Interviewer: How does a nanobody grip a surface where oily side chains, which favor burial, sit among charges that favor water? That is the problem posed by this antibiotic biosynthesis monooxygenase from an unclassified Nocardioides.

The target sequence is: MLVVNRFRVSEHDVASFRARVEEAHALLAACAGYVEGTVGRNVDQPDLWLLTTRWANVGSYRRALSSYDVKLGAWELLGTALDEPSAYEVVEPGGELNEPLARET

The starting nanobody is: EVQLVESGGGLVKPGGSLRLSCAASGFTVSDYIMAWFRQAPGKEREFVSKILDGGLIVYADSVKGRFTISRDNAKNSLYLQMNSLRAEDTAVYYCARLYLDGGQIRTIWGQGTLVTVSS

Structure prediction before any mutation:
């Protein structure tokens, strides 16, 4: 599963934001079920940043957010993300989509 | 209804002390991560201190040793004792509740209380 958090960051706060998002990313990367992640900055709107992470499943991501180390070191940064849906299933070319209402079998 | 109401801000001289209060309603403060943030003119809101639901406390480096966060479960309130105040501590101080909602960290904010440190 794919998670995208976007942040609005003023120019004078970039250095502090970079340090904080890198620390939050490292804490997430230490959690079970973490696959990969990237920090990016929008090339057209330099005040728009993102953290994208990939996880084995929704459950592993939610457990990571509830973990002691993530609560301790990352919640204050992650809580500044834009208020928008962040969790996506990965869609592969020619792949089937999960049914939104169906139980997995 | 969840509400947070800050009080105790004011004008104080450098080196002085001030105690902020945050009265919570609609939830129990000990069940959540509670925090103080501040926002100086022209700057982003910044983290000051938090107390986790298990009682562990974290401070920003800029306030460590000068500020003390606490909670009073009987009064359902959060406090920030601010000592050795400096001009750079001038800001609107916000009480916050952080919680997890469906995979997103969300924050409920109070209205803020102004602290001015000036001679």
């Amino acid at each position: 599963m794919l998670v995208v958090n976007r942040f609005r960051v003023s120019e004078h706060d970039v250095a502090s934001f970079r340090a904080r998002v890198e620390e939050a990313h490292a804490l997430l990367a230490a959690c079970a079920g973490y696959v990969e992640g990237t920090v990016g900055r929008n090339v057209d709107q330099p005040d728009l940043w993102l953290l994208t992470t990939r996880w084995a499943n929704v459950g592993s991501y939610r457990r990571a957010l509830s973990s002691y180390d993530v609560k301790l070191g990352a919640w204050e940064l992650l809580g500044t993300a834009l208020d928008e849906p962040s969790a996506y299933e990965v869609v592969e070319p020619g792949g089937e989509l999960n049914e939104p209402l169906a139980r997995e079998t | 209804e969840v509400q947070l109401v800050e009080s105790g801000g004011g004008l104080v001289k450098p080196g002085g002390s001030l105690r902020l209060s945050c009265a919570a309603s609609g939830f129990t403060v000990s069940d959540y991560i509670m925090a103080w943030f501040r926002q100086a003119p022209g700057k982003e809101r910044e983290f000051v201190s938090k107390i986790l639901d298990g009682g562990l406390i974290v401070y920003a480096d800029s306030v460590k040793g000068r500020f003390t966060i606490s909670r009073d479960n009987a009064k359902n309130s959060l406090y920030l004792q601010m000592n050795s105040l400096r001009a750079e501590d001038t800001a609107v101080y916000y009480c916050a509740r952080l919680y997890l909602d469906g995979g997103q960290i969300r924050t409920i904010w109070g209205q803020g209380t102004l602290v001015t440190v000036s001679s």

Designer: It has to cover the oily parts without stranding the charges. All structures and outcomes here are computed, not measured. Numbering is sequential along each chain and follows no antibody scheme. Each variant is compared with the baseline, the best design so far.

Interviewer: What does D53T+I105N do to the binder's CDR2 and CDR3 loops?

Designer: It is predicted to impair binding, so the start remains the baseline. An acid and a hydrophobic side chain both become neutral and polar, but neither design docks reliably, so contacts cannot explain the result.

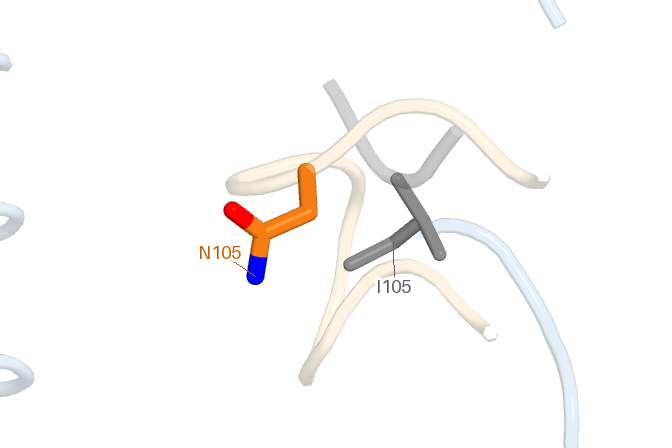
Close-up of I105N with the old binder laid onto the new pose, the old side chain gray and the new orange; target residues, otherwise blue, are too distant to draw. These views use one predicted model apiece and draw its polar contacts as dashes; only those that persist from model to model count as bonds in the text.

Interviewer: And L100D, in CDR3?

Designer: It is predicted to improve binding and becomes the baseline. The nanobody now has a credible placement, with D100 against target W75. Target R62 is nearby, which may make an acid more suitable than leucine.

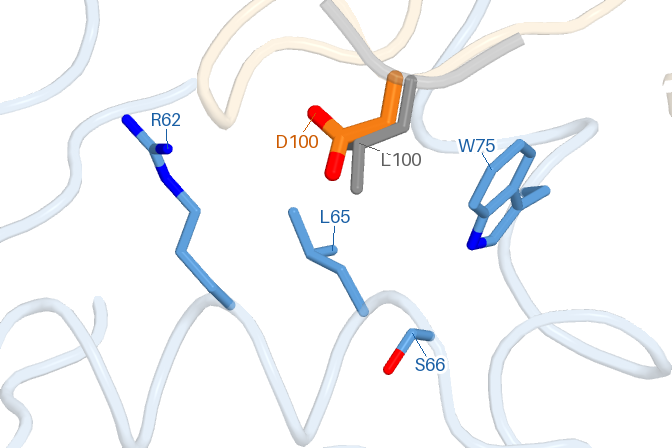
L100D with target R62, L65, S66 and W75.

Interviewer: What about G54T, in CDR2?

Designer: The predicted effect is neutral, so glycine stays. Threonine rests against target Y68, which glycine only grazes, but the added contact brings no evident benefit.

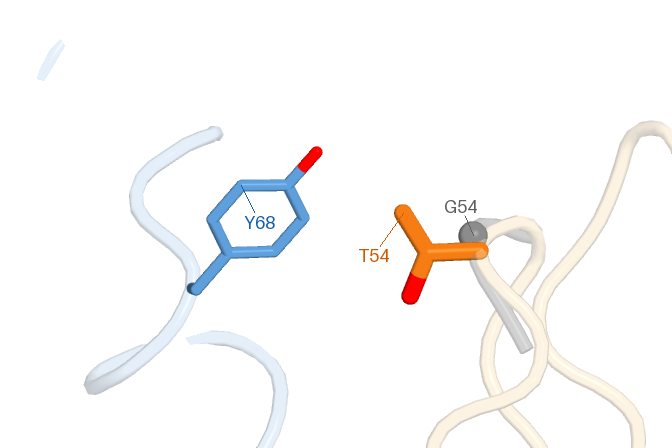
G54T with target Y68.

Interviewer: How does I105Y fare in CDR3?

Designer: It is a far poorer predicted binder and is dropped. I105 nestles among target L65, W75, L78 and G79, whereas the tyrosine variant cannot be placed with confidence. This hydrophobic pocket probably accommodates a branched aliphatic chain better than a large ring with a polar tip.

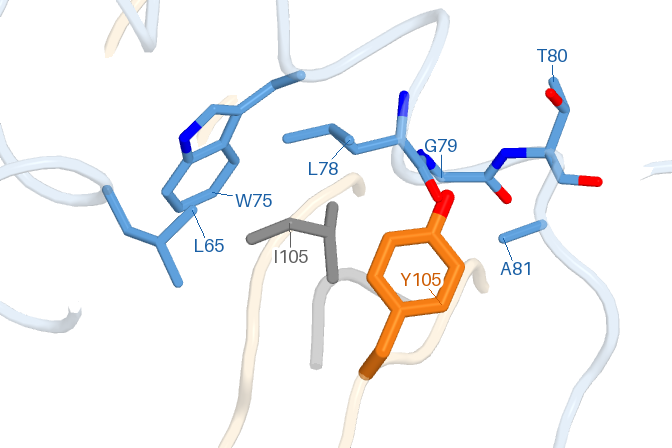
I105Y laid onto the earlier design's pose, with target L65, W75, L78, G79, T80 and A81.

Interviewer: And Y99F, in the same loop?

Designer: It is level by the score and is not kept. Either ring only brushes target W75, suggesting that the hydroxyl matters little. Binder L52 also loses contact with target K71, at no apparent cost.

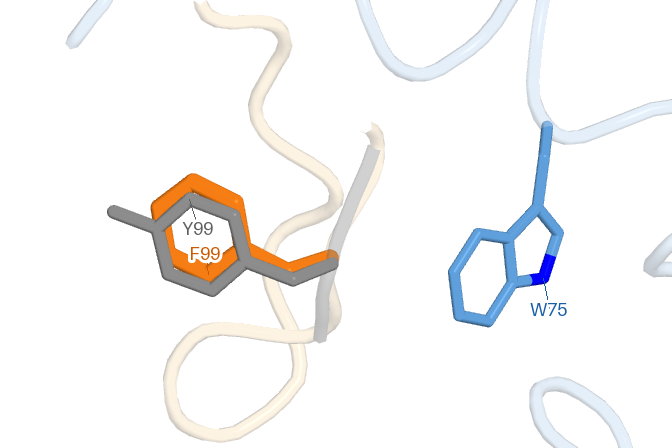
Y99F with target W75.

Interviewer: What happens with I33V+D101E, in CDR1 and CDR3?

Designer: Predicted binding is about the same, and the baseline holds. I33 lies against target K71 and W75, while the shorter valine retains only W75. Neither acid at 101 has a steady partner on the target.

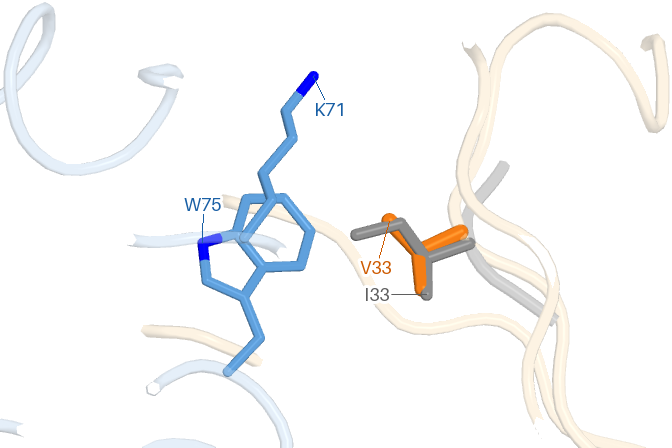
I33V with target K71 and W75.

Interviewer: How about G54N+Q104R, in CDR2 and CDR3?

Designer: It outperforms the baseline in silico, and both swaps carry forward. Q104 hydrogen-bonds to the target backbone at L82 and E84. Arginine keeps the E84 bond, lies along target E84 and S86, and forms a salt bridge with target D83, despite the like charge of target R103 nearby. N54, like glycine, only skims target Y68.

Elsewhere, binder D100 gains a salt bridge with target R62, binder K50 meets target E76, and binder L52 leaves target K71. The new charge pairs are a plausible cause, though neither swap is tested alone.

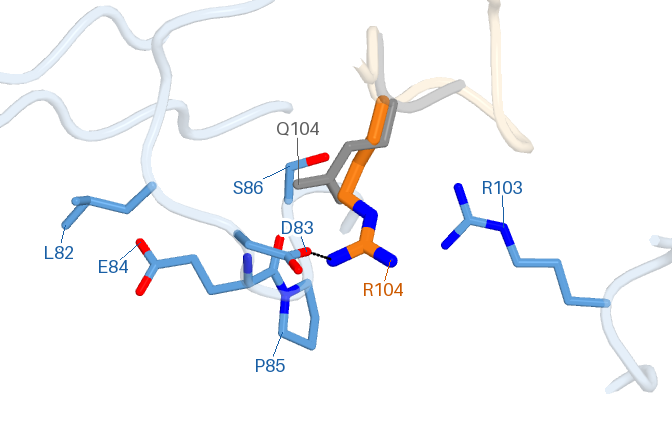
Q104R with target L82, D83, E84, P85, S86 and R103.

Interviewer: What does D101Q do in CDR3?

Designer: It ties in silico, so aspartate stays. D101 has a backbone hydrogen bond to target R103, while glutamine makes no lasting contact. Binder L52 regains target K71 as binder K50 loses target E76. None of these contacts seems decisive.

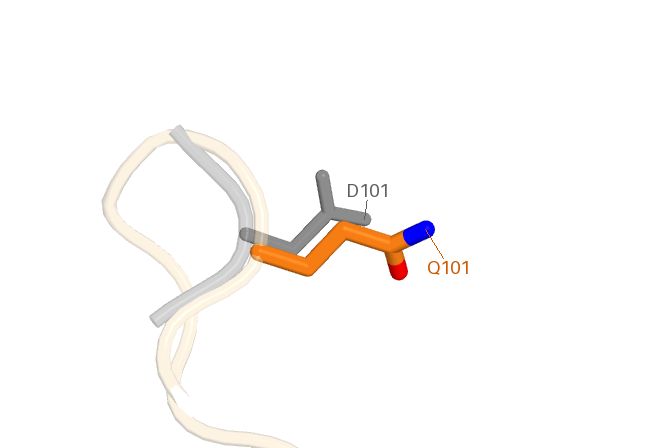
D101Q, with no target residue near enough to draw.

Interviewer: And I33Y+L56T, in CDR1 and CDR2?

Designer: This is a far better predicted binder and becomes the baseline. Y33 keeps isoleucine's contact with target W75 but gives up K71. T56 lightly touches target L72, where leucine had no steady contact. Binder framework residue F47 now meets target E76, while binder K50 loses that residue and its hydrogen bond to the backbone of target K71.

An aromatic ring may suit the broad tryptophan surface better, but the contacts do not clearly explain so large a gain, and either swap could contribute.

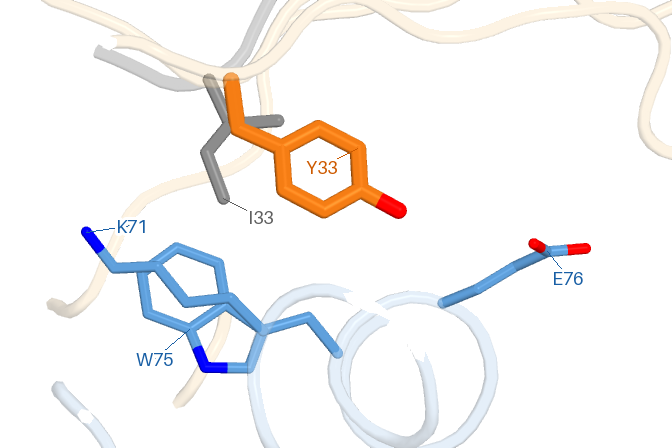
I33Y with target K71, W75 and E76.

Interviewer: What about G102E, in CDR3?

Designer: It is predicted to leave binding essentially unchanged, so glycine remains. Glycine grazes target R62, and glutamate grazes both R62 and R103 of the target without forming a salt bridge. Binder T56 settles closer against target L72. Merely putting opposite charges near each other appears insufficient.

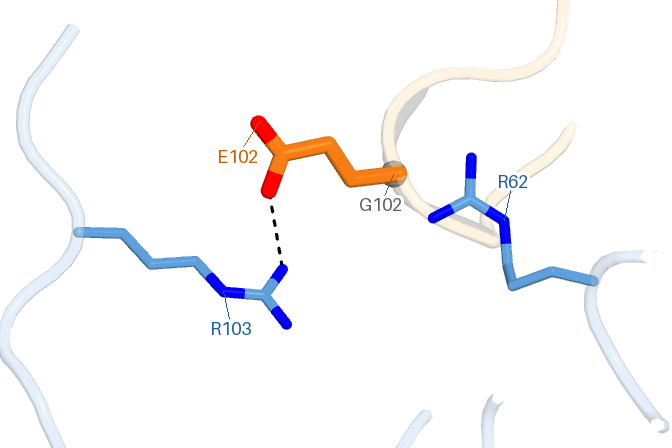
G102E with target R62 and R103.

Interviewer: How does Y33P+I105F fare, in CDR1 and CDR3?

Designer: The predicted effect is strongly negative, and both swaps are discarded. In the baseline, Y33 covers target W75 and I105 fills the adjoining pocket, but the variant has no dependable placement. Proline removes a ring and constrains the backbone, while phenylalanine adds bulk, so either could be responsible.

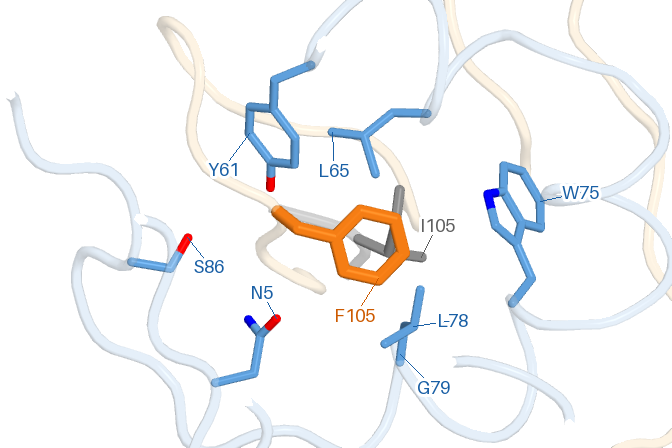
I105F in the double variant, with target residues including Y61, L65, W75, L78 and G79.

Interviewer: And I105F alone?

Designer: It is far inferior by the score, so isoleucine stays. This swap is enough to leave the docking uncertain, where I105 fits against target L65, W75, L78 and G79. Since phenylalanine lacks tyrosine's hydroxyl, the likely problem with both rings is size or shape. The separate cost of Y33P remains unknown.

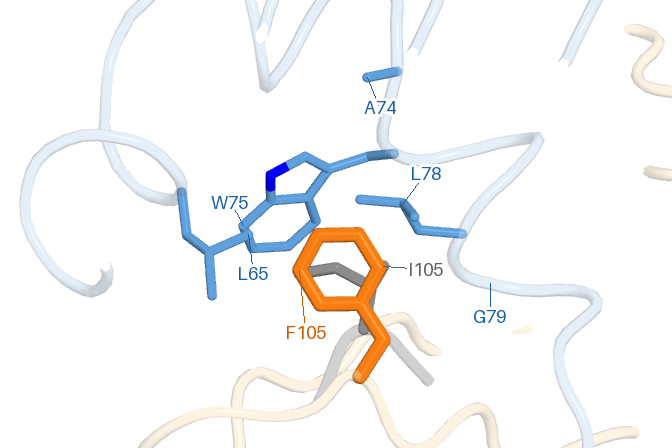
I105F with target L65, A74, W75, L78 and G79.

Interviewer: What comes of K50V+R104I, in CDR2 and CDR3?

Designer: It is predicted to impair binding severely and is set aside. K50 lies against target L72 and hydrogen-bonds to its backbone, while R104 engages target D83 and the E84 backbone. Aliphatic side chains cannot supply such polar bonds, which may be why no convincing complex emerges. The two effects cannot be separated.

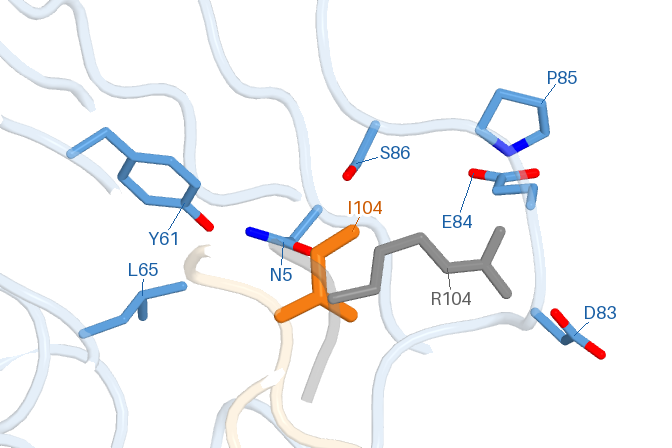
R104I laid onto the earlier design's pose, with target residues including D83, E84, P85 and S86.

Interviewer: And Y33V+R104Q, in CDR1 and CDR3?

Designer: It underperforms badly in silico, leaving the baseline in place. Valine still contacts target W75, though with a smaller side chain. Glutamine loses the salt bridge to target D83 and the packing along E84 and S86, but hydrogen-bonds to the target backbone at L82 and E84. Binder K50 regains its bond to the backbone of target K71.

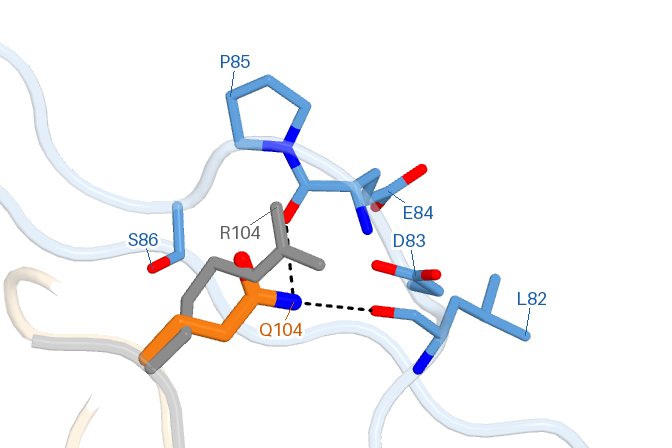
R104Q with target L82, D83, E84, P85 and S86.

Interviewer: What about G102D+R104Q, both in CDR3?

Designer: It is a comparable predicted binder and is not adopted. D102 only brushes target R62, as glycine does, and Q104 makes the same trade as before. Losing arginine is thus tolerable here, which points toward Y33V as the previous variant's main liability. That is an inference, since D102 might be compensating.

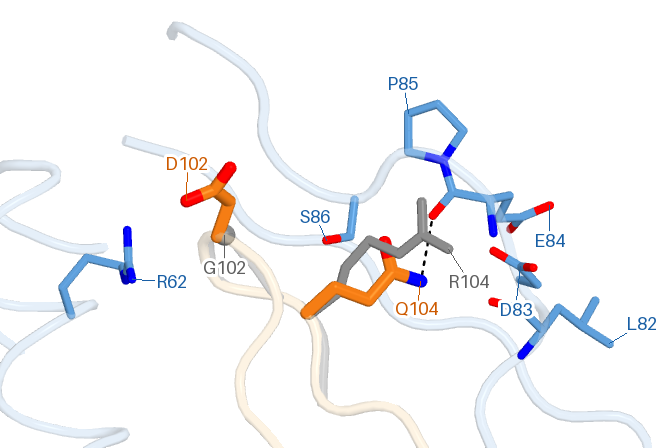
G102D+R104Q with target R62, L82, D83, E84, P85 and S86.

Interviewer: How does L52Q+D100G fare, in CDR2 and CDR3?

Designer: Its predicted effect is sharply negative, so it is rejected. L52 sits against target Y68 and L72, whereas glutamine scarcely reaches target K71 and L72. Glycine at 100 loses the salt bridge to target R62 and most of the contact with W75. The nanobody shifts, and binder D53 and N54 lose their hold on target Y68, including D53's hydrogen bond. Either swap, or both, may remove an anchor that positions its neighbors.

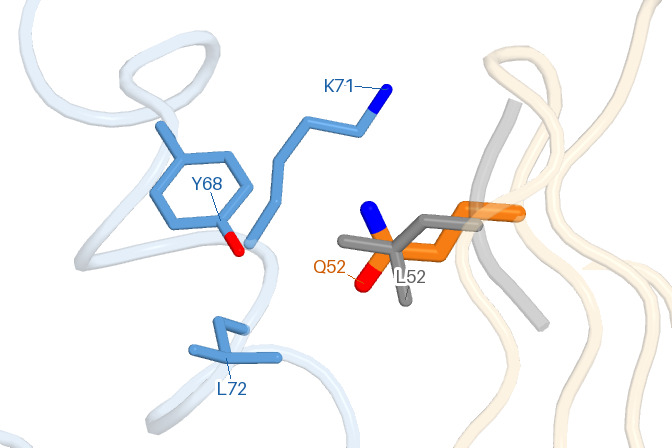
L52Q with target Y68, K71 and L72.

Interviewer: Which design ranks highest overall?

Designer: The one carrying I33Y+G54N+L56T+L100D+Q104R, a far better predicted binder than the start, with a confidently modelled interface.

Its sequence is: EVQLVESGGGLVKPGGSLRLSCAASGFTVSDYYMAWFRQAPGKEREFVSKILDNGTIVYADSVKGRFTISRDNAKNSLYLQMNSLRAEDTAVYYCARLYDDGGRIRTIWGQGTLVTVSS

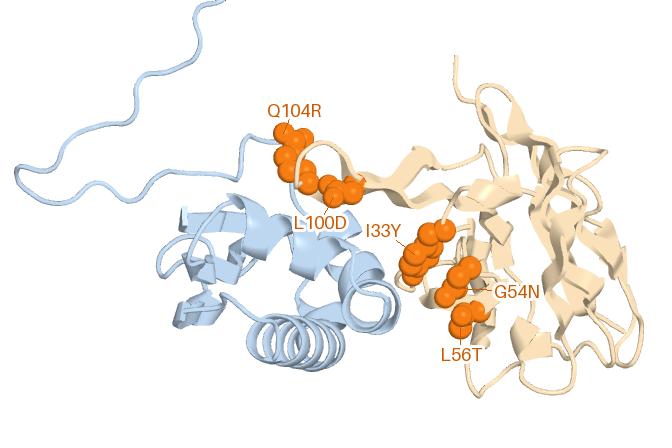
The whole final complex, target pale blue and binder pale orange, with side chains that differ from the start as orange spheres.

Interviewer: So what does this target want from a binder?

Designer: The predictions favor a closely fitted hydrophobic center. Binder I105 supplies a branched aliphatic chain for the pocket of target L65, W75, L78 and G79, while binder L98 and, probably best, an aromatic residue at 33 cover target W75. Binder L52 adds a nonpolar contact with target Y68 and L72, and framework F37 and F47 rest against target E76.

Around that center, they favor matched polar groups: binder acids at 100 and 53 facing target R62 and K71, and binder K50 bonding to the backbone of target L72. Binder R104 and R106 pair with target D83, although glutamine at 104 serves about as well alongside G102D.

They disfavor aromatic rings at 105 most clearly. Paired swaps also caution against shrinking Y33, making 50 and 104 aliphatic, or making 52 polar while stripping the acid from 100. The swaps tried at 99, 101 and 102, on the fringe of the interface, make little predicted difference.